The target is a putative arsenate reductase from Neisseria gonorrhoeae.

Target sequence: MSEIKIFHNPRCSKSRAAVSLLEERGIAAEAVKYLDTPPDLSELKDIFNKLGLESARGMMRVKDDLYKELGLDNPDLDNDALLRAIADHPALLERPIVLGKR

Starting antibody Fv, numbered sequentially along each chain: VH: EVQLVQSGAEVKKPGASVKVSCKASGYTFTGYVMHWVRQAPGQGLEWIGYINLKEDITTYARKFQGRVTMTADTSTSTVYMELSSLRSEDTAVYYCARRLSPVASGLAYWGQGTLVTVSS VL: DVQVTQSPSSLSASVGDRVTITCRSSQSLLLSSNRNYLSWYLHKPGKAPQLLIYEASNRASGVPDRFSGSGSGTDFTLTISSLQPEDFATYYCQQDYSTPYTFGQGTKVEIK

The predicted pose of the binder on its target:
Amino acid sequence: MSEIKIFHNPRCSKSRAAVSLLEERGIAAEAVKYLDTPPDLSELKDIFNKLGLESARGMMRVKDDLYKELGLDNPDLDNDALLRAIADHPALLERPIVLGKR
Amino acid sequence: EVQLVQSGAEVKKPGASVKVSCKASGYTFTGYVMHWVRQAPGQGLEWIGYINLKEDITTYARKFQGRVTMTADTSTSTVYMELSSLRSEDTAVYYCARRLSPVASGLAYWGQGTLVTVSS
Amino acid sequence: DVQVTQSPSSLSASVGDRVTITCRSSQSLLLSSNRNYLSWYLHKPGKAPQLLIYEASNRASGVPDRFSGSGSGTDFTLTISSLQPEDFATYYCQQDYSTPYTFGQGTKVEIK
């Protein structure tokens, strides 16, 4: 079985529930606590590419108040600008993110 | 108008701690991270770390890990940087700084600097 | 950690001279589009640093057009097309692609 990584926010009940569910089912997963060790642009580039997204909005909490407060709905913003906002504000990152080796 | 106003100069003995404040105005305080940068006499600029003010998340350069603590008080729009176990080589001017915008790089807004002198 | 190295460490110049400073990064600073996460600062004793150039080539608001930045990936240049008296200062590049966000060692521009 491939190693599973879960990008996890321990302050979020849905993220905690996802980690607990994996543990209850005996599924081995590496939990990455992105609020304790926030990803920089280098790491976000890797995540963005592995998800195969056309827009960085696909990995963002676009309904969150912070997203609106920062004006991130502006269609003129490119993916690199959006990734900078995520690096500074990791709460913008959609949770949880599950990466497999495949 | 964006302004960052820092606390006054400090003189400390080796082994003590110092806490520098940076009061922000003219923008939505929690919408930006705050960076700290220092310059020792005769040396270049050195990045210390930043604090995300809404989520109270910090990132420190490894050199300062374990000696630096950044905190914020959103009710006063003030960021604090505390450096402990001071040594003479910690003598420097300490700056707070903010990015140009949430999506752009570059530290566009700077505090006036706080001289911290550590004398034995 | 990403290292950024400036050249030269110092130079002497006269008012009106063209000045070129280089910054080399140990890793590419280019993200997925065409943004390069390299900034340039001017610093004078007793004053806060001043942002000149962000994302390699964008002039910050209020910065005179004699300042320009160029380069991509690992090699970057700050150019001052005609040096003015207020431009005698120390210049720093900084990367903010990967933490820690390192500065170059600085380039001191002195009056000849």
């Amino acid at each position: 079985m491939s190693e599973i990584k879960i990008f996890h926010n321990p302050r979020c009940s849905k993220s905690r529930a996802a980690v607990s569910l994996l543990e209850e089912r005996g599924i081995a997963a590496e939990a990455v606590k992105y609020l304790d060790t926030p990803p920089d642009l280098s790491e976000l580039k890797d995540i963005f590419n592995k998800l195969g997204l056309e827009s960085a909005r696909g990995m963002m909490r676009v309904k969150d108040d912070l997203y609106k407060e920062l004006g991130l709905d502006n269609p003129d913003l490119d993916n690199d600008a959006l990734l900078r906002a995520i690096a500074d504000h990791p709460a913008l990152l959609e949770r949880p993110i599950v990466l497999g080796k495949r | 108008e964006v302004q960052l106003v820092q606390s006054g100069a400090e003189v400390k003995k080796p082994g003590a701690s110092v806490k520098v404040s940076c009061k922000a105005s003219g923008y939505t305080f929690t919408g930006y991270v705050m960076h700290w940068v220092r310059q020792a006499p005769g040396q270049g600029l050195e990045w210390i770390g930043y604090i995300n003010l809404k989520e109270d998340i910090t990132t420190y350069a490894r050199k300062f890990q374990g000696r630096v603590t950044m905190t914020a008080d959103t009710s006063t729009s003030t960021v604090y940087m505390e450096l402990s176990s001071l040594r003479s080589e910690d003598t420097a001017v300490y700056y707070c700084a903010r990015r140009l915008s949430p999506v752009a790089s570059g530290l566009a807004y700077w505090g006036q600097g706080t001289l911290v002198t550590v004398s034995s | 950690d990403v290292q950024v190295t400036q050249s030269p460490s110092s130079l002497s110049a006269s008012v009106g001279d063209r000045v070129t400073i280089t910054c080399r990064s140990s890793q590419s600073l280019l993200l997925s589009s065409n943004r390069n996460y390299l900034s340039w600062y001017l610093h004078k004793p007793g004053k806060a640093p001043q942002l000149l150039i962000y994302e390699a080539s964008n002039r910050a608001s209020g910065v005179p057009d004699r300042f320009s930045g160029s380069g991509s990936g690992t090699d970057f240049t700050l150019t001052i097309s005609s040096l003015q008296p207020e431009d005698f200062a120390t210049y720093y590049c900084q990367q903010d692609y990967s933490t820690p966000y390192t500065f170059g060692q600085g380039t001191k521009v002195e009056i000849k």

All structures and binding changes described here are computed predictions, not experimental observations.

## Trial 1: VL Tyr101

Tryptophan in place of VL Tyr101 brings a large predicted loss in binding, so the starting design remains the running best. Either ring at this CDR-L3 position only grazes target Arg84. Elsewhere, VL Thr99 gains a hydrogen bond to target Asp40, but VH loses hydrogen bonds to target Ala87 and His89 and some packing on Asp88. The bulkier ring may disturb how VH sits.

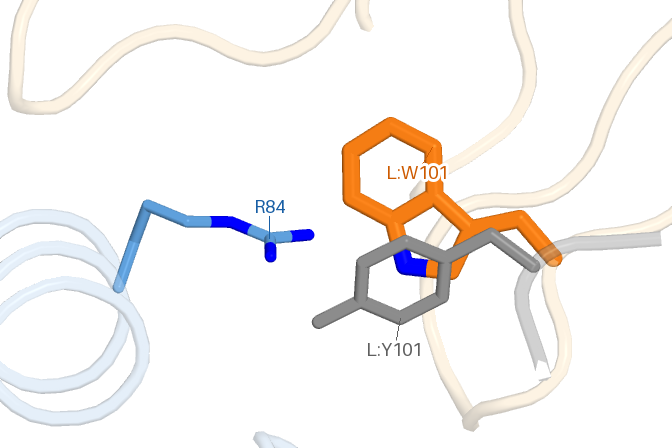
Tryptophan (orange) in place of VL Tyr101 (gray), with target Arg84 (blue). Each close-up shows one of several predicted models, with close polar atoms joined by dashes; the text counts only contacts that most of the models share.

## Trial 2: VH Val103

With glutamine in place of VH Val103, the predicted loss is large, and valine stays. From CDR-H3, valine rests against target Leu77 and Ala81. A longer, polar side chain plausibly suits that hydrophobic patch poorly, but glutamine cannot be placed reliably enough to read its contacts.

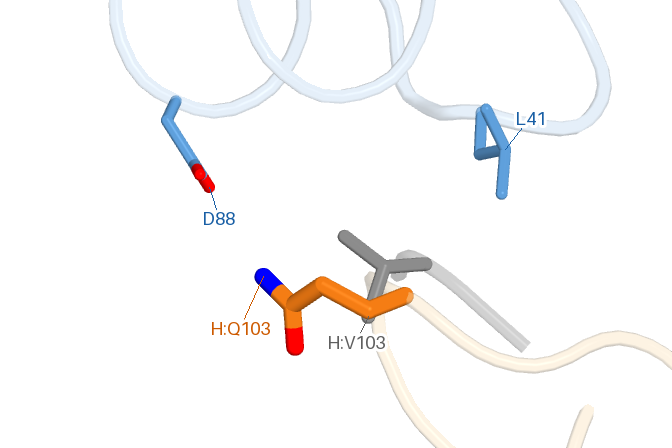
Glutamine in place of VH Val103, with the old binder overlaid on the new pose and target Leu41 and Asp88 drawn.

## Trial 3: VH Asn52

Glutamine in place of VH Asn52 leaves predicted binding about the same and is not kept. In CDR-H2, asparagine hydrogen-bonds to target His89 and the Asp88 backbone. The longer glutamine bonds to the target's Ala87 and Asp88 backbones and lies against Asp88 and Pro90. Its neighbors gain packing, but VH Tyr50, VL Tyr97 and VL Thr99 lose hydrogen bonds, which may cancel any benefit.

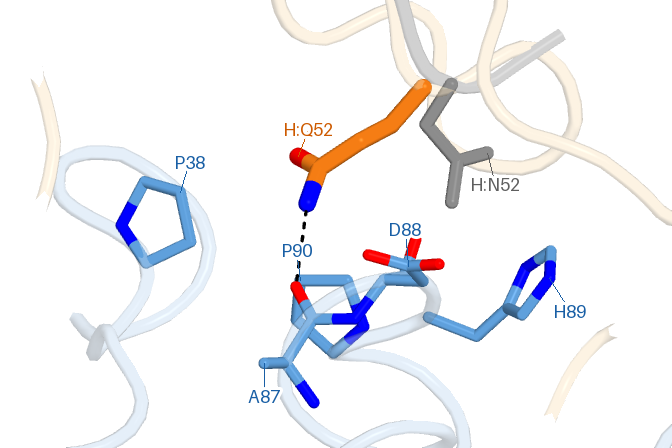
Glutamine in place of VH Asn52, with target Pro38, Ala87, Asp88, His89 and Pro90.

## Trial 4: VH Pro102

Leucine in place of VH Pro102 gives a predicted loss, so proline remains. Both contact target Leu70, but the rest of CDR-H3 gives up packing on target Asp88 and Leu77 and a hydrogen bond to Arg84. Proline restricts the backbone and may hold the loop in shape for those contacts.

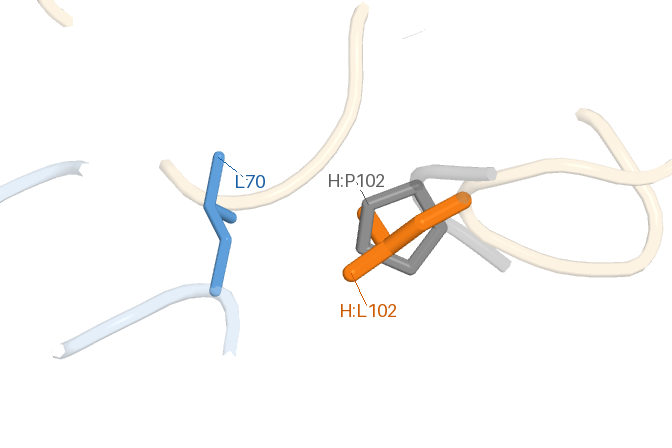
Leucine in place of VH Pro102, beside target Leu70.

## Trial 5: VH Val103

Glycine in place of VH Val103 produces a large predicted loss and is discarded. Glycine has no side chain to cover target Leu77 and Ala81, and it makes a loop more flexible. Its modelled position is uncertain, but together with the glutamine result it suggests a need for compact hydrophobic bulk here.

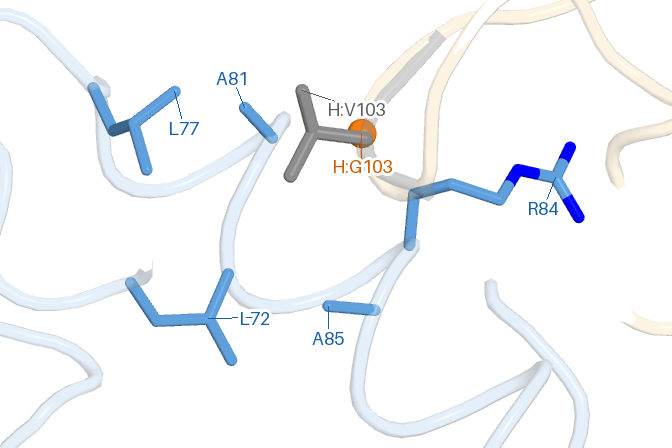
Glycine in place of VH Val103, with target Leu72, Leu77, Ala81, Arg84 and Ala85.

## Trial 6: VL Thr99

Tyrosine in place of VL Thr99 yields a predicted gain and joins the running best. This CDR-L3 position keeps its backbone hydrogen bond to target Asp40 and now also packs against that residue. Covering more surface while preserving the bond is the likely benefit. Meanwhile, VH Ile57 trades contact with target Pro38 for Pro90.

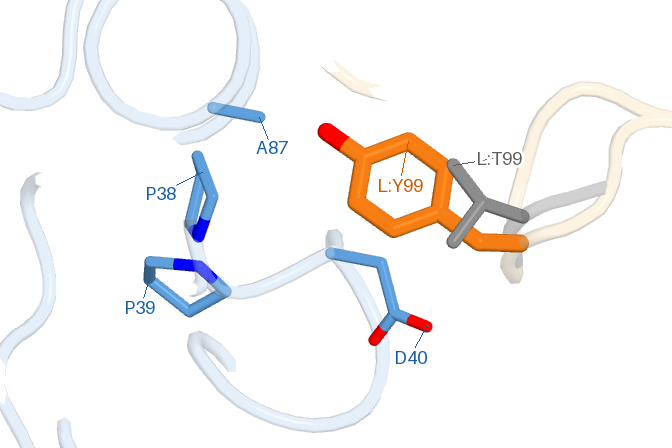
Tyrosine in place of VL Thr99, with target Pro38, Pro39, Asp40 and Ala87.

## Trial 7: VL Tyr97

For threonine in place of VL Tyr97, the result is a large predicted loss, and tyrosine is retained. This CDR-L3 residue still bonds backbone to backbone with target Leu41, and now Ser42 too, but its packing on both disappears. CDR-L1 gains contacts, while VH loses some with target Leu35, Leu77 and Arg84. Extra backbone bonding apparently cannot replace the aromatic ring.

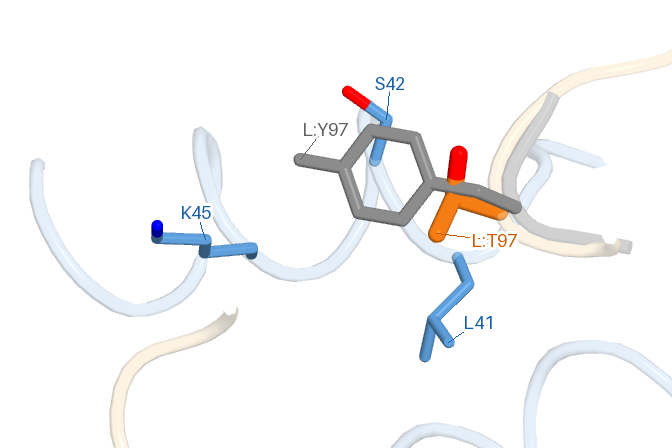
Threonine in place of VL Tyr97, with target Leu41, Ser42 and Lys45.

## Trial 8: VL Ser98

Lysine in place of VL Ser98 makes little predicted difference and is set aside. Serine's hydrogen bond from CDR-L3 to target Asp40 gives way to packing on Asp40 and Ser42, and some contacts elsewhere lapse. No salt bridge appears: placing a positive charge near an acid does not ensure that they pair.

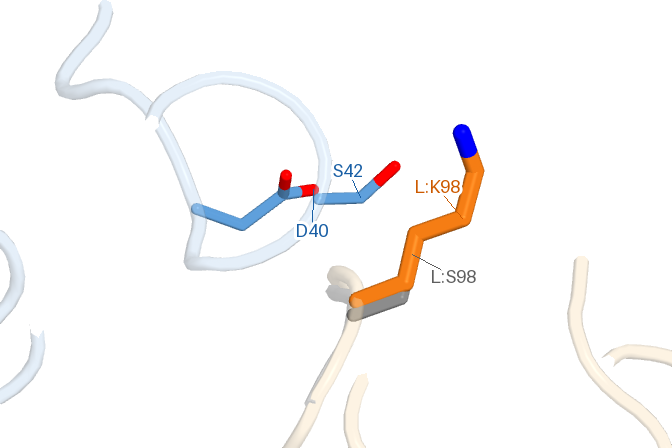
Lysine in place of VL Ser98, with target Asp40 and Ser42.

## Trial 9: VH Pro102 and VL Tyr99

Isoleucine in place of VH Pro102, together with threonine in place of VL Tyr99, leads to a predicted loss, and neither mutation is carried forward. Isoleucine touches target Leu70 as proline does. Threonine keeps the backbone bond to target Asp40 but forfeits tyrosine's packing. Undoing the earlier gain could explain the loss alone, so isoleucine's own effect is unresolved.

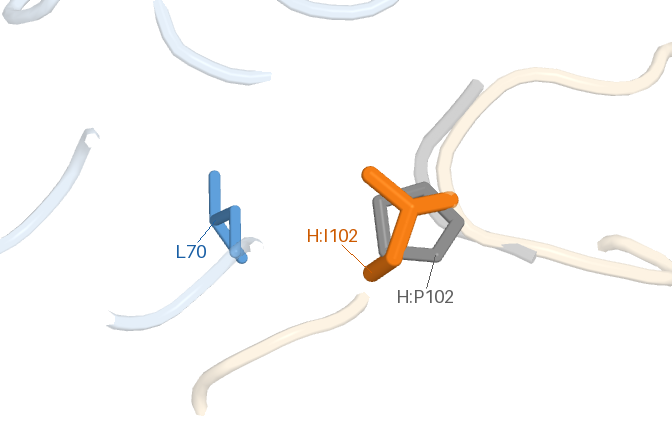
Isoleucine in place of VH Pro102, beside target Leu70.

## Trial 10: VH Asn52

Glutamine in place of VH Asn52, now in a design carrying VL Tyr99, is again about neutral for predicted binding, and asparagine stays. This time glutamine bonds to and leans on target His89, giving up the Asp88 backbone. The longer amide seems to have alternative arrangements, neither offering a net advantage.

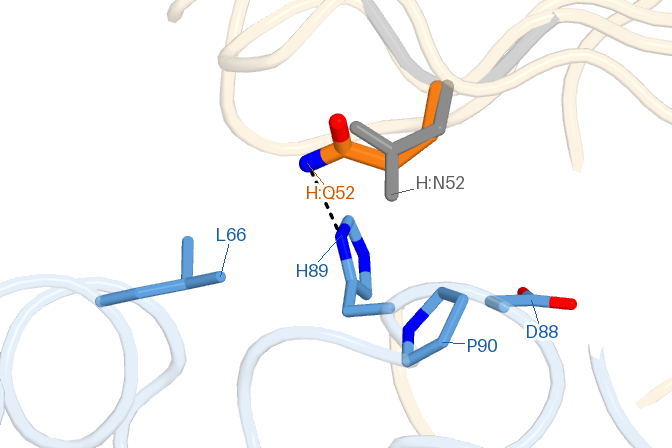
Glutamine in place of VH Asn52, with target Leu66, Asp88, His89 and Pro90.

## Trial 11: VL Leu31

Isoleucine in place of VL Leu31 comes out as a predicted loss and is dropped. From CDR-L1, leucine nestles among target Leu41, Lys45, Asp80 and Leu83. Isoleucine no longer reaches Leu83, and VH Ile57 and VH Val103 also lose packing. Shape appears to matter, since isoleucine is the same size but branches closer to the backbone.

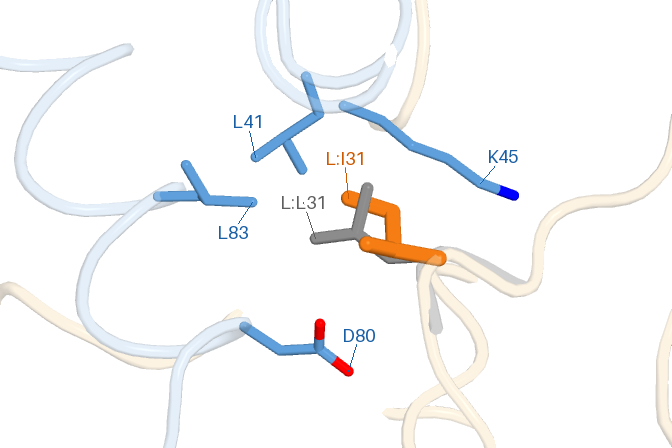
Isoleucine in place of VL Leu31, with target Leu41, Lys45, Asp80 and Leu83.

## Trial 12: VH Gly31

With tyrosine in place of VH Gly31, there is a slight predicted gain, and the mutation enters the running best. The CDR-H1 glycine only brushes target Leu70 and His89. Tyrosine lies against target Glu69 and Leu70 while its backbone hydrogen-bonds to His89, and VH Ile57 regains target Pro38. The ring probably helps by covering surface that glycine leaves open.

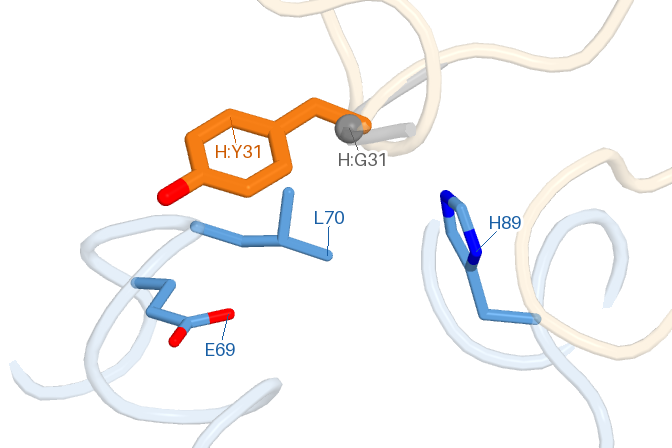
Tyrosine in place of VH Gly31, with target Glu69, Leu70 and His89.

## Trial 13: VH Val33

Threonine in place of VH Val33 leaves predicted binding essentially unchanged and is not adopted. The similarly shaped side chains both sit against target Asp88 from CDR-H1, and the new hydroxyl finds no hydrogen bond to the target. Added CDR-L1 contacts with target Phe48 and Asp80 bring no evident benefit.

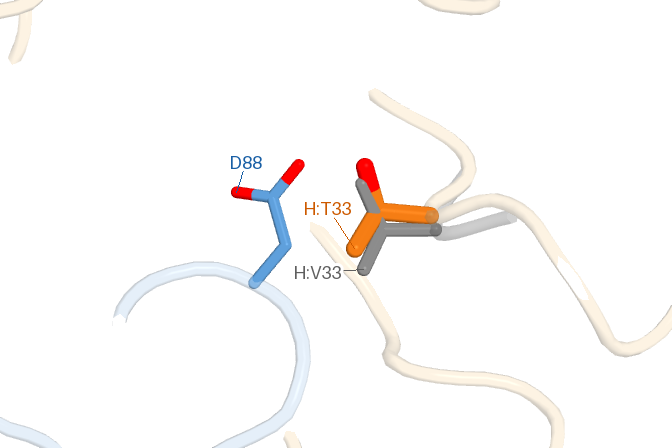
Threonine in place of VH Val33, beside target Asp88.

## Trial 14: VH Asn52 and VL Tyr37

Arginine in place of VH Asn52, together with glutamate in place of VL Tyr37, gives a predicted gain, and both are kept. Arginine exchanges asparagine's hydrogen bonds for one to the target's Ala87 backbone and stretches along Pro38, Asp88 and Pro90. Around it, VH Tyr50 switches its bond from target Ala87 to Asp88, VH Glu55 bonds to target His89, and VH Lys54 loses its salt bridge to target Glu69.

In CDR-L1, glutamate preserves contact with target Leu41 and replaces tyrosine's bond to the Asp80 backbone and packing on Arg84 with a salt bridge to Arg84. Both the packing and the charge pairing could help, but neither mutation is tested alone.

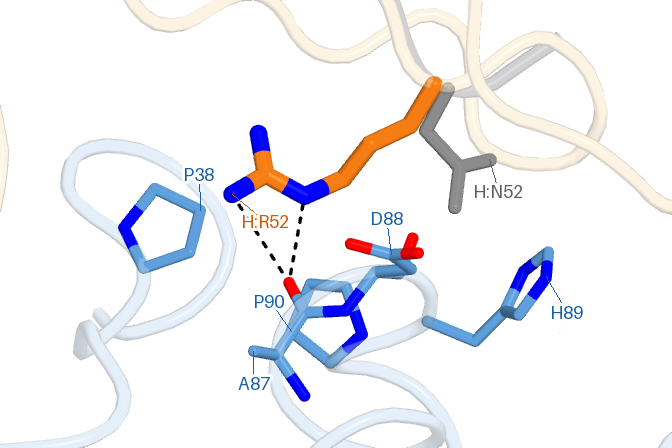
Arginine in place of VH Asn52, with target Pro38, Ala87, Asp88, His89 and Pro90.

## The resulting design

The overall best carries VH Tyr31, VH Arg52, VL Glu37 and VL Tyr99. It shows a large predicted gain over the start, with a confidently modelled interface.

Final sequence: VH: EVQLVQSGAEVKKPGASVKVSCKASGYTFTYYVMHWVRQAPGQGLEWIGYIRLKEDITTYARKFQGRVTMTADTSTSTVYMELSSLRSEDTAVYYCARRLSPVASGLAYWGQGTLVTVSS VL: DVQVTQSPSSLSASVGDRVTITCRSSQSLLLSSNRNELSWYLHKPGKAPQLLIYEASNRASGVPDRFSGSGSGTDFTLTISSLQPEDFATYYCQQDYSYPYTFGQGTKVEIK

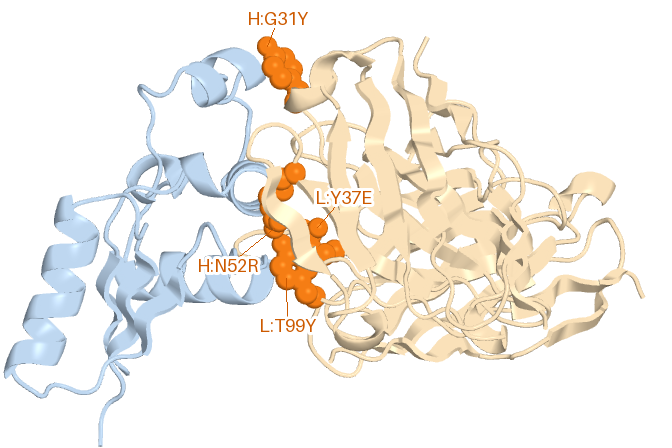
The whole final complex, with the target pale blue, the binder pale orange and side chains that differ from the start as orange spheres.

## What this target wants

The predictions favor close packing around a charged center. Target Arg84 forms salt bridges with VL Glu37 and VL Asp96, while target Asp88 pairs with VH Arg99, and CDR-L1 backbone groups hold target Asp80. These roles are read from the structures, with VL Glu37 tested only alongside VH Arg52.

Around that center, the predictions favor a compact hydrophobic residue at VH 103, leucine at VL 31, an aromatic ring at VL 97 and proline over leucine at VH 102. Tyrosine is preferred at VL 99, against target Asp40, and slightly so at VH 31, against target Glu69 and Leu70.

The mutations to avoid most, given their large predicted losses, are glutamine or glycine at VH 103, threonine at VL 97 and tryptophan at VL 101. Glutamine at VH 52, threonine at VH 33 and lysine at VL 98 appear tolerated but offer no predicted gain.